Side-chain swaps in a nanobody directed at a HicB-like antitoxin

The target was a HicB-like antitoxin domain-containing protein from a toxin-antitoxin system: MPHYLIEIFWSDEDDGYIATVPDLPGCSAWGKTQTEAAREIEPAMTAWIDACRKSGDPIPNPSTQARQAA

The starting nanobody, numbered sequentially along its chain, was: QVQLVESGGGLVQPGGRLRLSCAASGFEFKRTSFQWYRQSPGTERELVAAIAISSRITDYGDSVKGRFTISRDNAKTTVYLEMNSLKPEDTATYYCSALEGATYYWGRGTQVTVSS

Backbone model:
Amino acid sequence: MPHYLIEIFWSDEDDGYIATVPDLPGCSAWGKTQTEAAREIEPAMTAWIDACRKSGDPIPNPSTQARQAA
Amino acid sequence: QVQLVESGGGLVQPGGRLRLSCAASGFEFKRTSFQWYRQSPGTERELVAAIAISSRITDYGDSVKGRFTISRDNAKTTVYLEMNSLKPEDTATYYCSALEGATYYWGRGTQVTVSS
């Protein structure tokens, strides 16, 4: 598993936390807490990567960087 | 039972517009992310657009950026692809896919043909 940036944020629309993986388009998960969203994104990433393997598509390289501290 | 059904494909002239629909059922729509892929005979499948669980997070393939828009309507449990300024190169079978938890689901596809 490559080392992808994961973003977690609160969504009023979804009444919960959303985890996303910018380098894996459409890879996201929902959780009631930040910890739950972080847990749910892992199997979502695995499923996303497995779809690439089954289709023979190259797995994206991590290219998104965390924001640097000021 | 999970189902994804694409519709809205057809024959259109270059420069034209189409809207594709992906009707989803059998899972929790608002907690599911969706993608549109396309494939022409003799080519590899190409990611066209993606929309995360949050409707504010979208992404597009380079060849369609600025021309296509993905959106979702949670009340209608439907995902859309608005296609503008269509080119012959956009001719393909368009597939809707969904990622719910650890499971990927695929539709059967709808044909889009852009020709004079």

All structures and binding effects described here were computed by a model, and none was measured.

The first variant was S33R+T103S. In the nanobody's CDR1, Ser33 hydrogen-bonded to the backbone of target Gly26, while Thr103 in CDR3 grazed target Ala47. The pair ranked far worse and could not be placed reliably on the target. Arginine may have been too long for a site so near the target backbone, though the swaps were not separated.

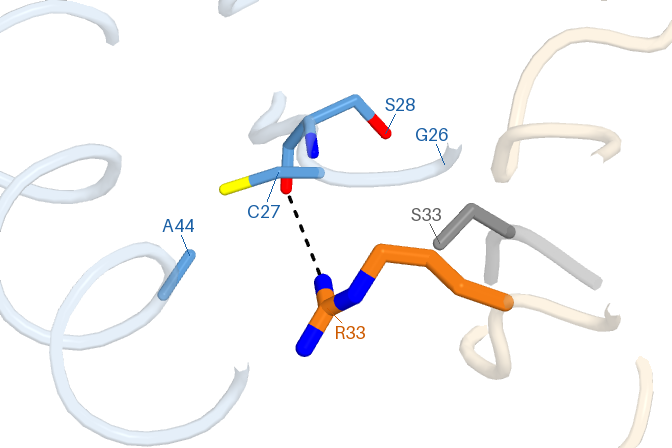
S33R near target Gly26, Cys27 and Ser28, with the old side chain gray, the new one orange and target residues blue. The close-ups each come from a single predicted structure, whose polar contacts are dashed; the text counts only contacts that most of the models share.

The starting design remained the template for I57V+Y104F. Ile57 in CDR2 lay against target Phe9, and Tyr104 in CDR3 covered target Ala47, Trp48 and Ala51, hydrogen-bonding to the tryptophan. Computed binding went up, and this variant became the template. Val57 reached target Thr20 as well as Phe9, and Phe104 kept Trp48 and Ala51, so the hydroxyl seemed dispensable. In the framework, Arg45 formed a salt bridge with target Asp57, and Glu44 no longer sat near that like charge. Either swap could have supplied the gain.

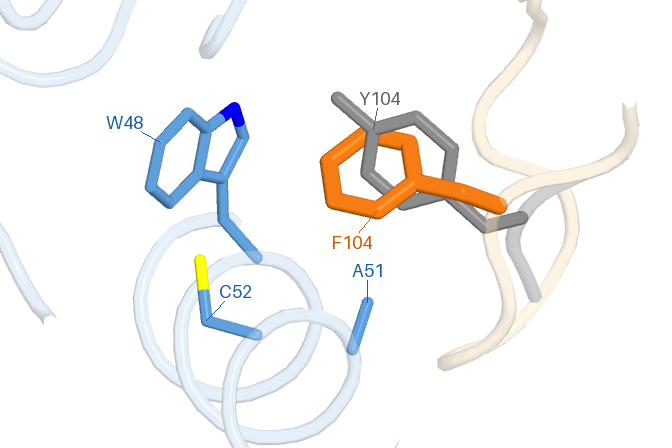
Y104F beside target Trp48 and Ala51, with the old binder laid onto the new pose.

Next came S55P+V57I, both in CDR2. Ser55 hydrogen-bonded to target Glu13, and Val57 rested on target Phe9 and Thr20. The predicted effect was strongly negative, with no dependable binding geometry. Proline cannot donate a hydrogen bond and may have strained the loop, although the restored isoleucine could also have contributed.

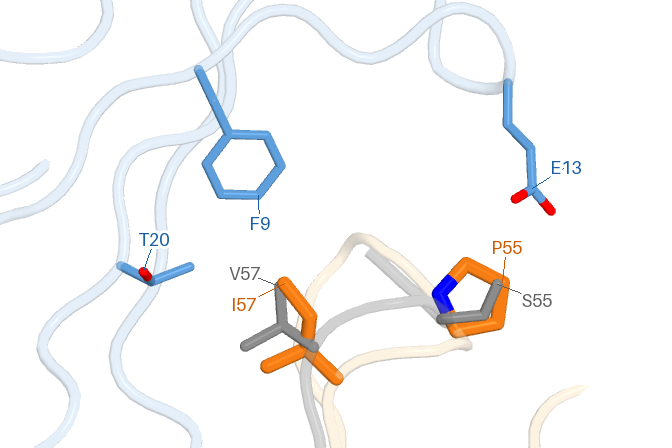
S55P+V57I near target Phe9, Glu13 and Thr20.

S33N was tried alone, replacing the serine that touched and hydrogen-bonded to target Gly26. Predicted affinity rose sharply, and the swap joined the template. Asn33 lay along target Gly26, Cys27 and Ser28, hydrogen-bonding to both the backbone and side chain of Ser28, while nanobody Gln35 now bonded to the Gly26 backbone. An amide can both donate and accept hydrogen bonds, which probably suited this stretch of target strand.

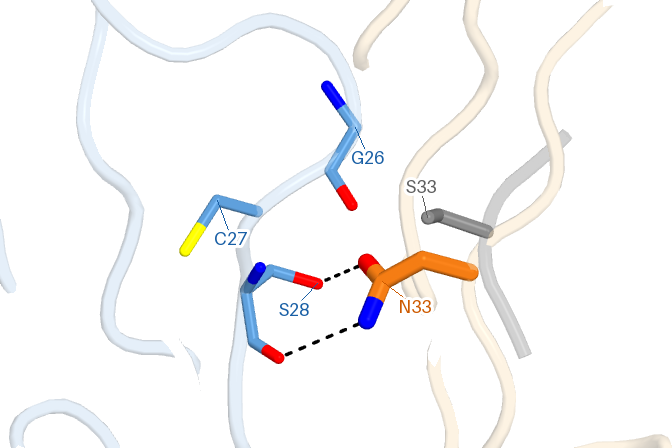
S33N beside target Gly26, Cys27 and Ser28.

I53L+G101L introduced two leucines. Ile53 in CDR2 nestled against target Ile18, Ala29 and Trp30, with a backbone hydrogen bond to Ser28, and Gly101 in CDR3 skimmed target Pro43 and Ala44. The variant underperformed badly in silico, and its position on the target was uncertain. Altered branching at 53 or added bulk at 101 may have spoiled the fit.

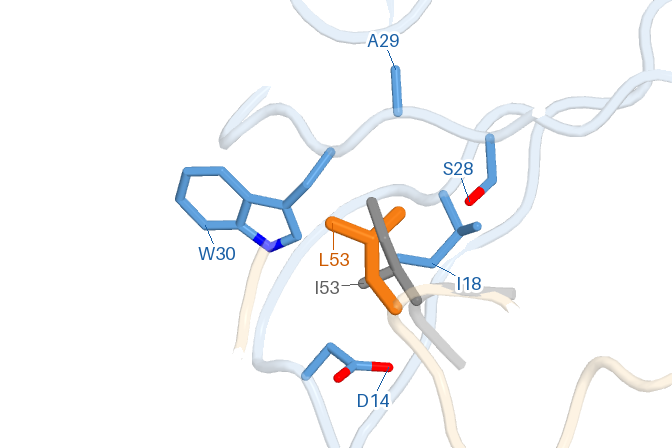
I53L among target Ile18, Ser28, Ala29 and Trp30.

In R31I+V57M, the outgoing Arg31 of CDR1 leaned on target Trp30, and Val57 on target Phe9 and Thr20. Computed binding went down steeply. Ile31 and Met57 kept those same partners, so the contacts did not explain the loss.

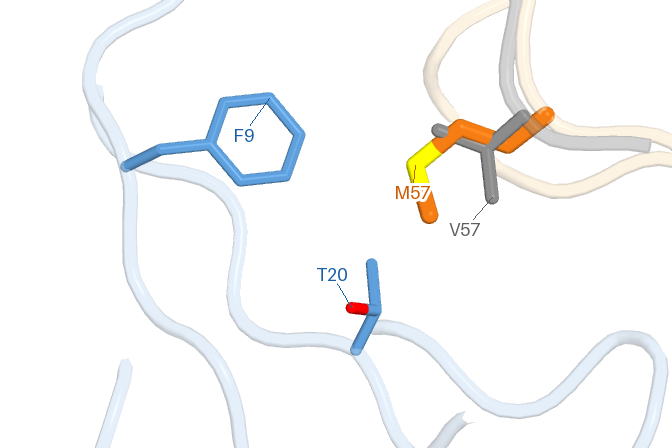
V57M beside target Phe9 and Thr20.

I53V+F104P altered two hydrophobic contacts, those of Ile53 with target Ile18, Ala29 and Trp30, and of Phe104 with target Trp48 and Ala51. It ranked far worse, and the model settled on no convincing complex. Both replacements were smaller and may have left nonpolar surface uncovered, and proline also restricts the backbone.

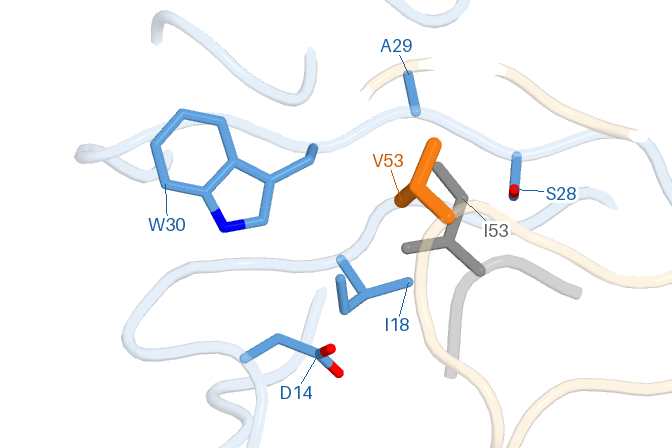
I53V among target Ile18, Ala29 and Trp30.

S54I+L99F followed. Ser54 in CDR2 only brushed target Phe9, Ser11, Asp14 and Ile18, whereas Leu99 in CDR3 sat between target Cys27, Ala44 and Trp48. Predicted affinity fell greatly, and the docking became unreliable. A rigid ring may have overfilled the leucine's space, but Ile54 could have shared the blame.

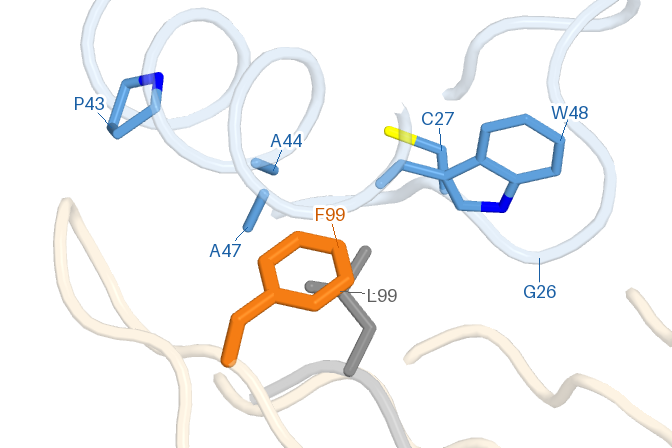
L99F among target Cys27, Ala44 and Trp48.

S54H changed the same lightly engaged serine on its own. The predicted effect was strongly negative. His54 pressed on target Phe9 and Ile18, but Val57 lost target Phe9 and Asn33 lost target Cys27. In this template, the new contacts apparently came at the expense of existing ones.

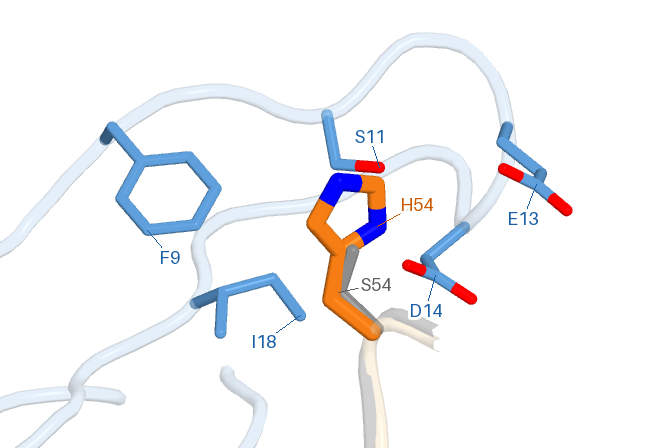
S54H near target Phe9, Asp14 and Ile18.

N33G+T103G removed two side chains. Asn33 held the hydrogen bonds to target Ser28, and Thr103 made marginal contact with target Ala47. Computed binding went down. Gly33 scarcely reached the target, Gly103 made no lasting contact, and Gln35 lost its bond to target Gly26. Loss of this polar network was a likely cause, though a more flexible CDR3 may have added to it.

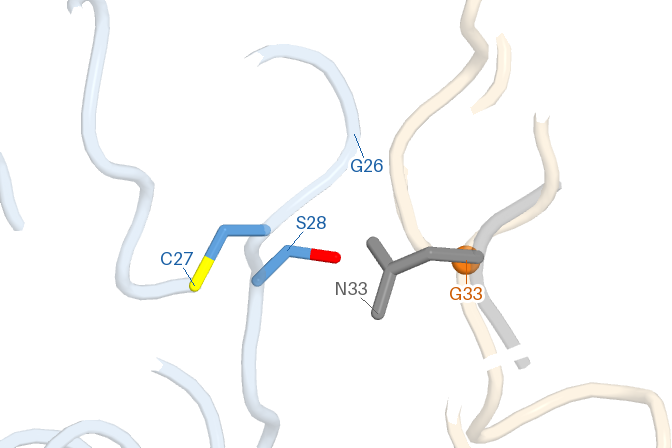
N33G beside target Gly26, Cys27 and Ser28.

V57Y put an aromatic ring in place of the valine that spanned target Phe9 and Thr20. It ranked worse. Tyr57 retained Phe9 but gave up Thr20, suggesting that a compact side chain fitted this part of the target's sheet better.

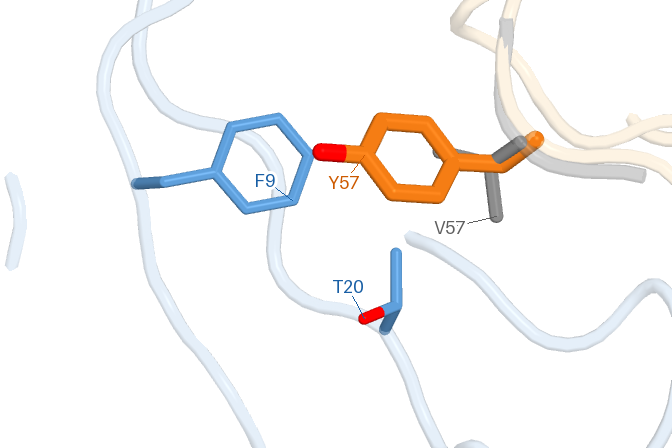
V57Y beside target Phe9 and Thr20.

In S55T+L99E, the outgoing Ser55 lay just within reach of target Glu13, and Leu99 touched target Cys27, Ala44 and Trp48. Predicted affinity fell a long way. Thr55 gained a hydrogen bond to Glu13, but Glu99 lost Cys27, and nanobody Ala102 came away from target Pro43. Placing a carboxylate among nonpolar residues probably cost more than the new bond returned.

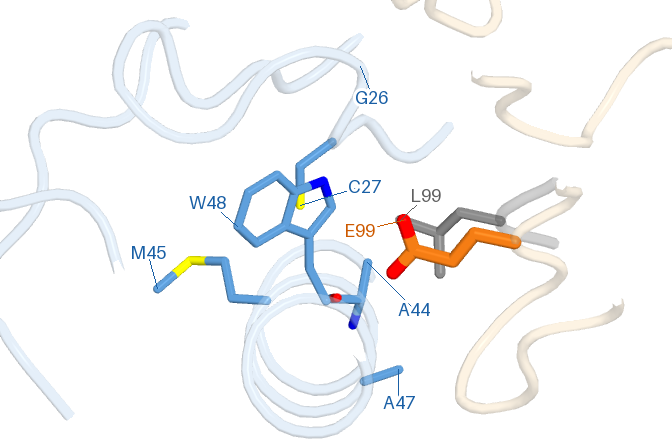
L99E among target Cys27, Ala44 and Trp48.

F104L replaced the ring lying on Trp48 and Ala51 of the target helix. This single swap ranked far worse. Leu104 touched only Ala51, and Leu99 lost target Cys27. Hydrophobicity alone was evidently insufficient, and the ring's breadth was probably needed to reach the tryptophan.

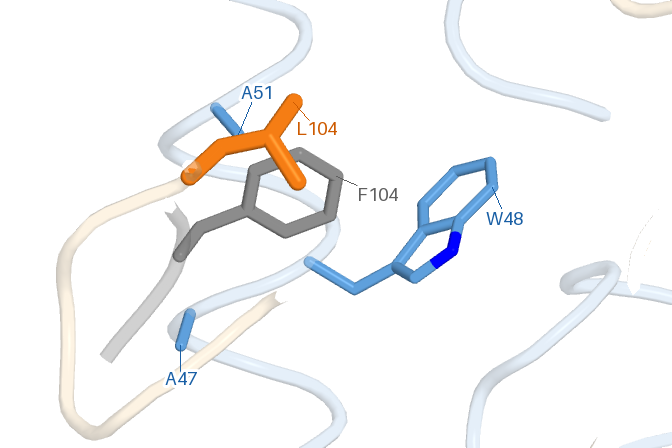
F104L beside target Trp48 and Ala51.

S54H+S55Y replaced neighboring serines, the first loosely touching target Phe9, Ser11, Asp14 and Ile18, the second target Glu13. The pair outperformed the template in silico and took its place. His54 rested on Phe9, and Tyr55 lay against Glu13. Because S54H alone had ranked far worse, Tyr55 made the difference in the presence of histidine, perhaps by steadying the loop against the target. Whether it would help alone was not tested.

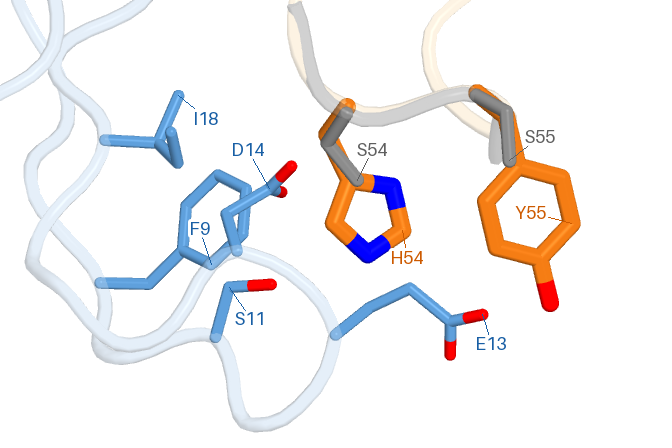
S54H+S55Y near target Phe9, Glu13 and Ile18.

I51Y+F104S was built on this template. Ile51 in CDR2 made only glancing contact with target Gly26, and Phe104 covered target Trp48 and Ala51. Computed binding dropped heavily. Tyr51 remained peripheral, while Ser104 hydrogen-bonded to target Asp50 and Lys54 but left Trp48. Nanobody contacts with target Pro25 and Gly26 also thinned. The exposed polar bonds seemingly could not replace the ring's packing, although Tyr51 may have done harm too.

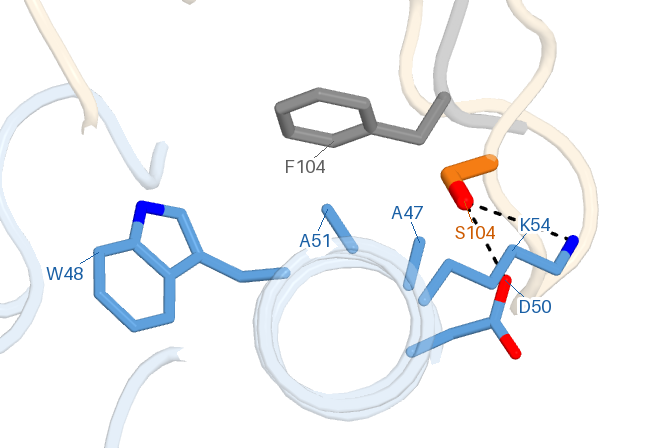
F104S near target Trp48, Asp50, Ala51 and Lys54.

L99P changed only the leucine lodged between target Cys27, Ala44 and Trp48. The predicted effect was severely negative, and no trustworthy arrangement emerged. Proline was probably too short to bridge the target's strand and helix, and it may have distorted the base of CDR3.

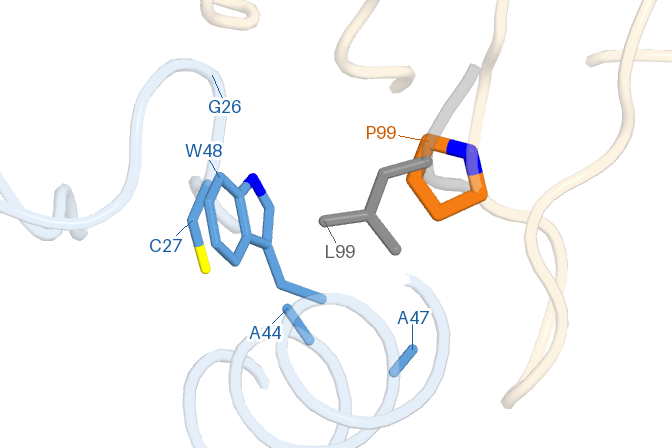
L99P among target Cys27, Ala44 and Trp48.

I51F+I53V altered two CDR2 isoleucines. Ile51 lay at the fringe of target Gly26, while Ile53 contacted target Ile18 and Ala29 and bonded through its backbone to Ser28. The variant ranked far worse, with its placement left in doubt. Valine may have underfilled the site, or Phe51 may have reshaped the loop.

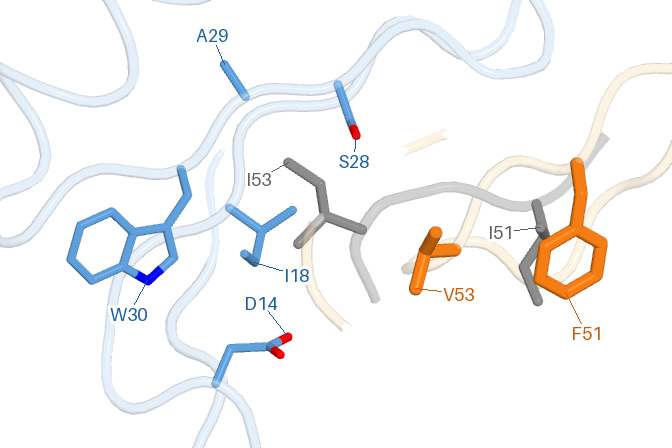
I51F+I53V, with target Ile18, Ser28 and Ala29 drawn.

A50K lengthened the CDR2 alanine that sat against target Pro25. Predicted affinity fell sharply, and the model could not confidently locate the nanobody on the target. This close, nonpolar contact likely left no room for a long, charged side chain.

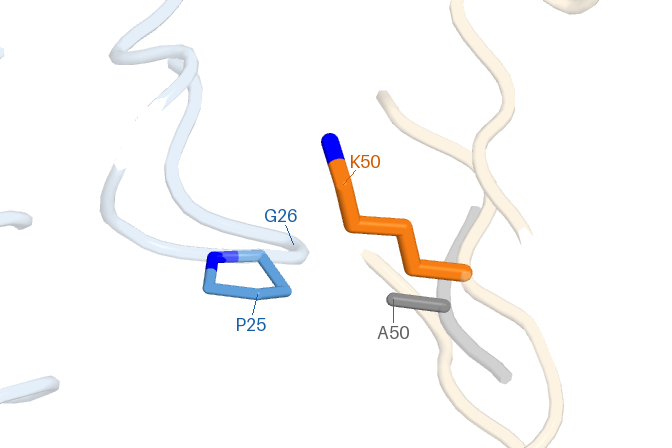
A50K beside target Pro25 and Gly26.

The best design carried S33N+S54H+S55Y+I57V+Y104F. It ranked far better than the start, and its interface was predicted with confidence: QVQLVESGGGLVQPGGRLRLSCAASGFEFKRTNFQWYRQSPGTERELVAAIAIHYRVTDYGDSVKGRFTISRDNAKTTVYLEMNSLKPEDTATYYCSALEGATFYWGRGTQVTVSS

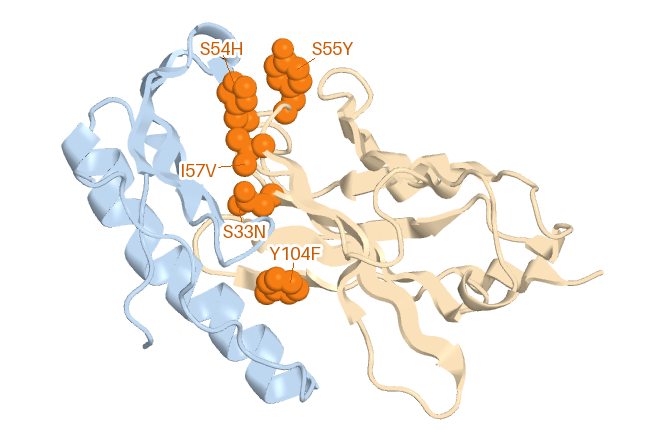
The final complex, with the target pale blue, the nanobody pale orange and the side chains that differ from the start as orange spheres.

For this target, the predictions favored a polar center flanked by closely fitted nonpolar contacts. At the center, nanobody Asn33 and Gln35 and the backbone of Ile53 hydrogen-bonded to the target's Gly26 to Ser28 stretch. The target helix around Trp48 was best served by an uncharged leucine at nanobody position 99 and an aromatic ring at 104. On the target's sheet, the favored residues were Ile53 against Ile18 and Ala29 and a compact Val57 against Thr20, with the His54 and Tyr55 pair reaching target Phe9 and Glu13. A small Ala50 suited target Pro25, and at the margins Arg31 met target Trp30 and Arg45 paired with target Asp57.

The predictions most clearly disfavored lysine at nanobody position 50, proline at 99, tyrosine at 57, loss of the ring at 104, and His54 without Tyr55. Arginine or glycine at 33, aromatics at 51, leucine or valine at 53, and glutamate or phenylalanine at 99 also accompanied losses, but only in paired swaps, so the case against each was less certain.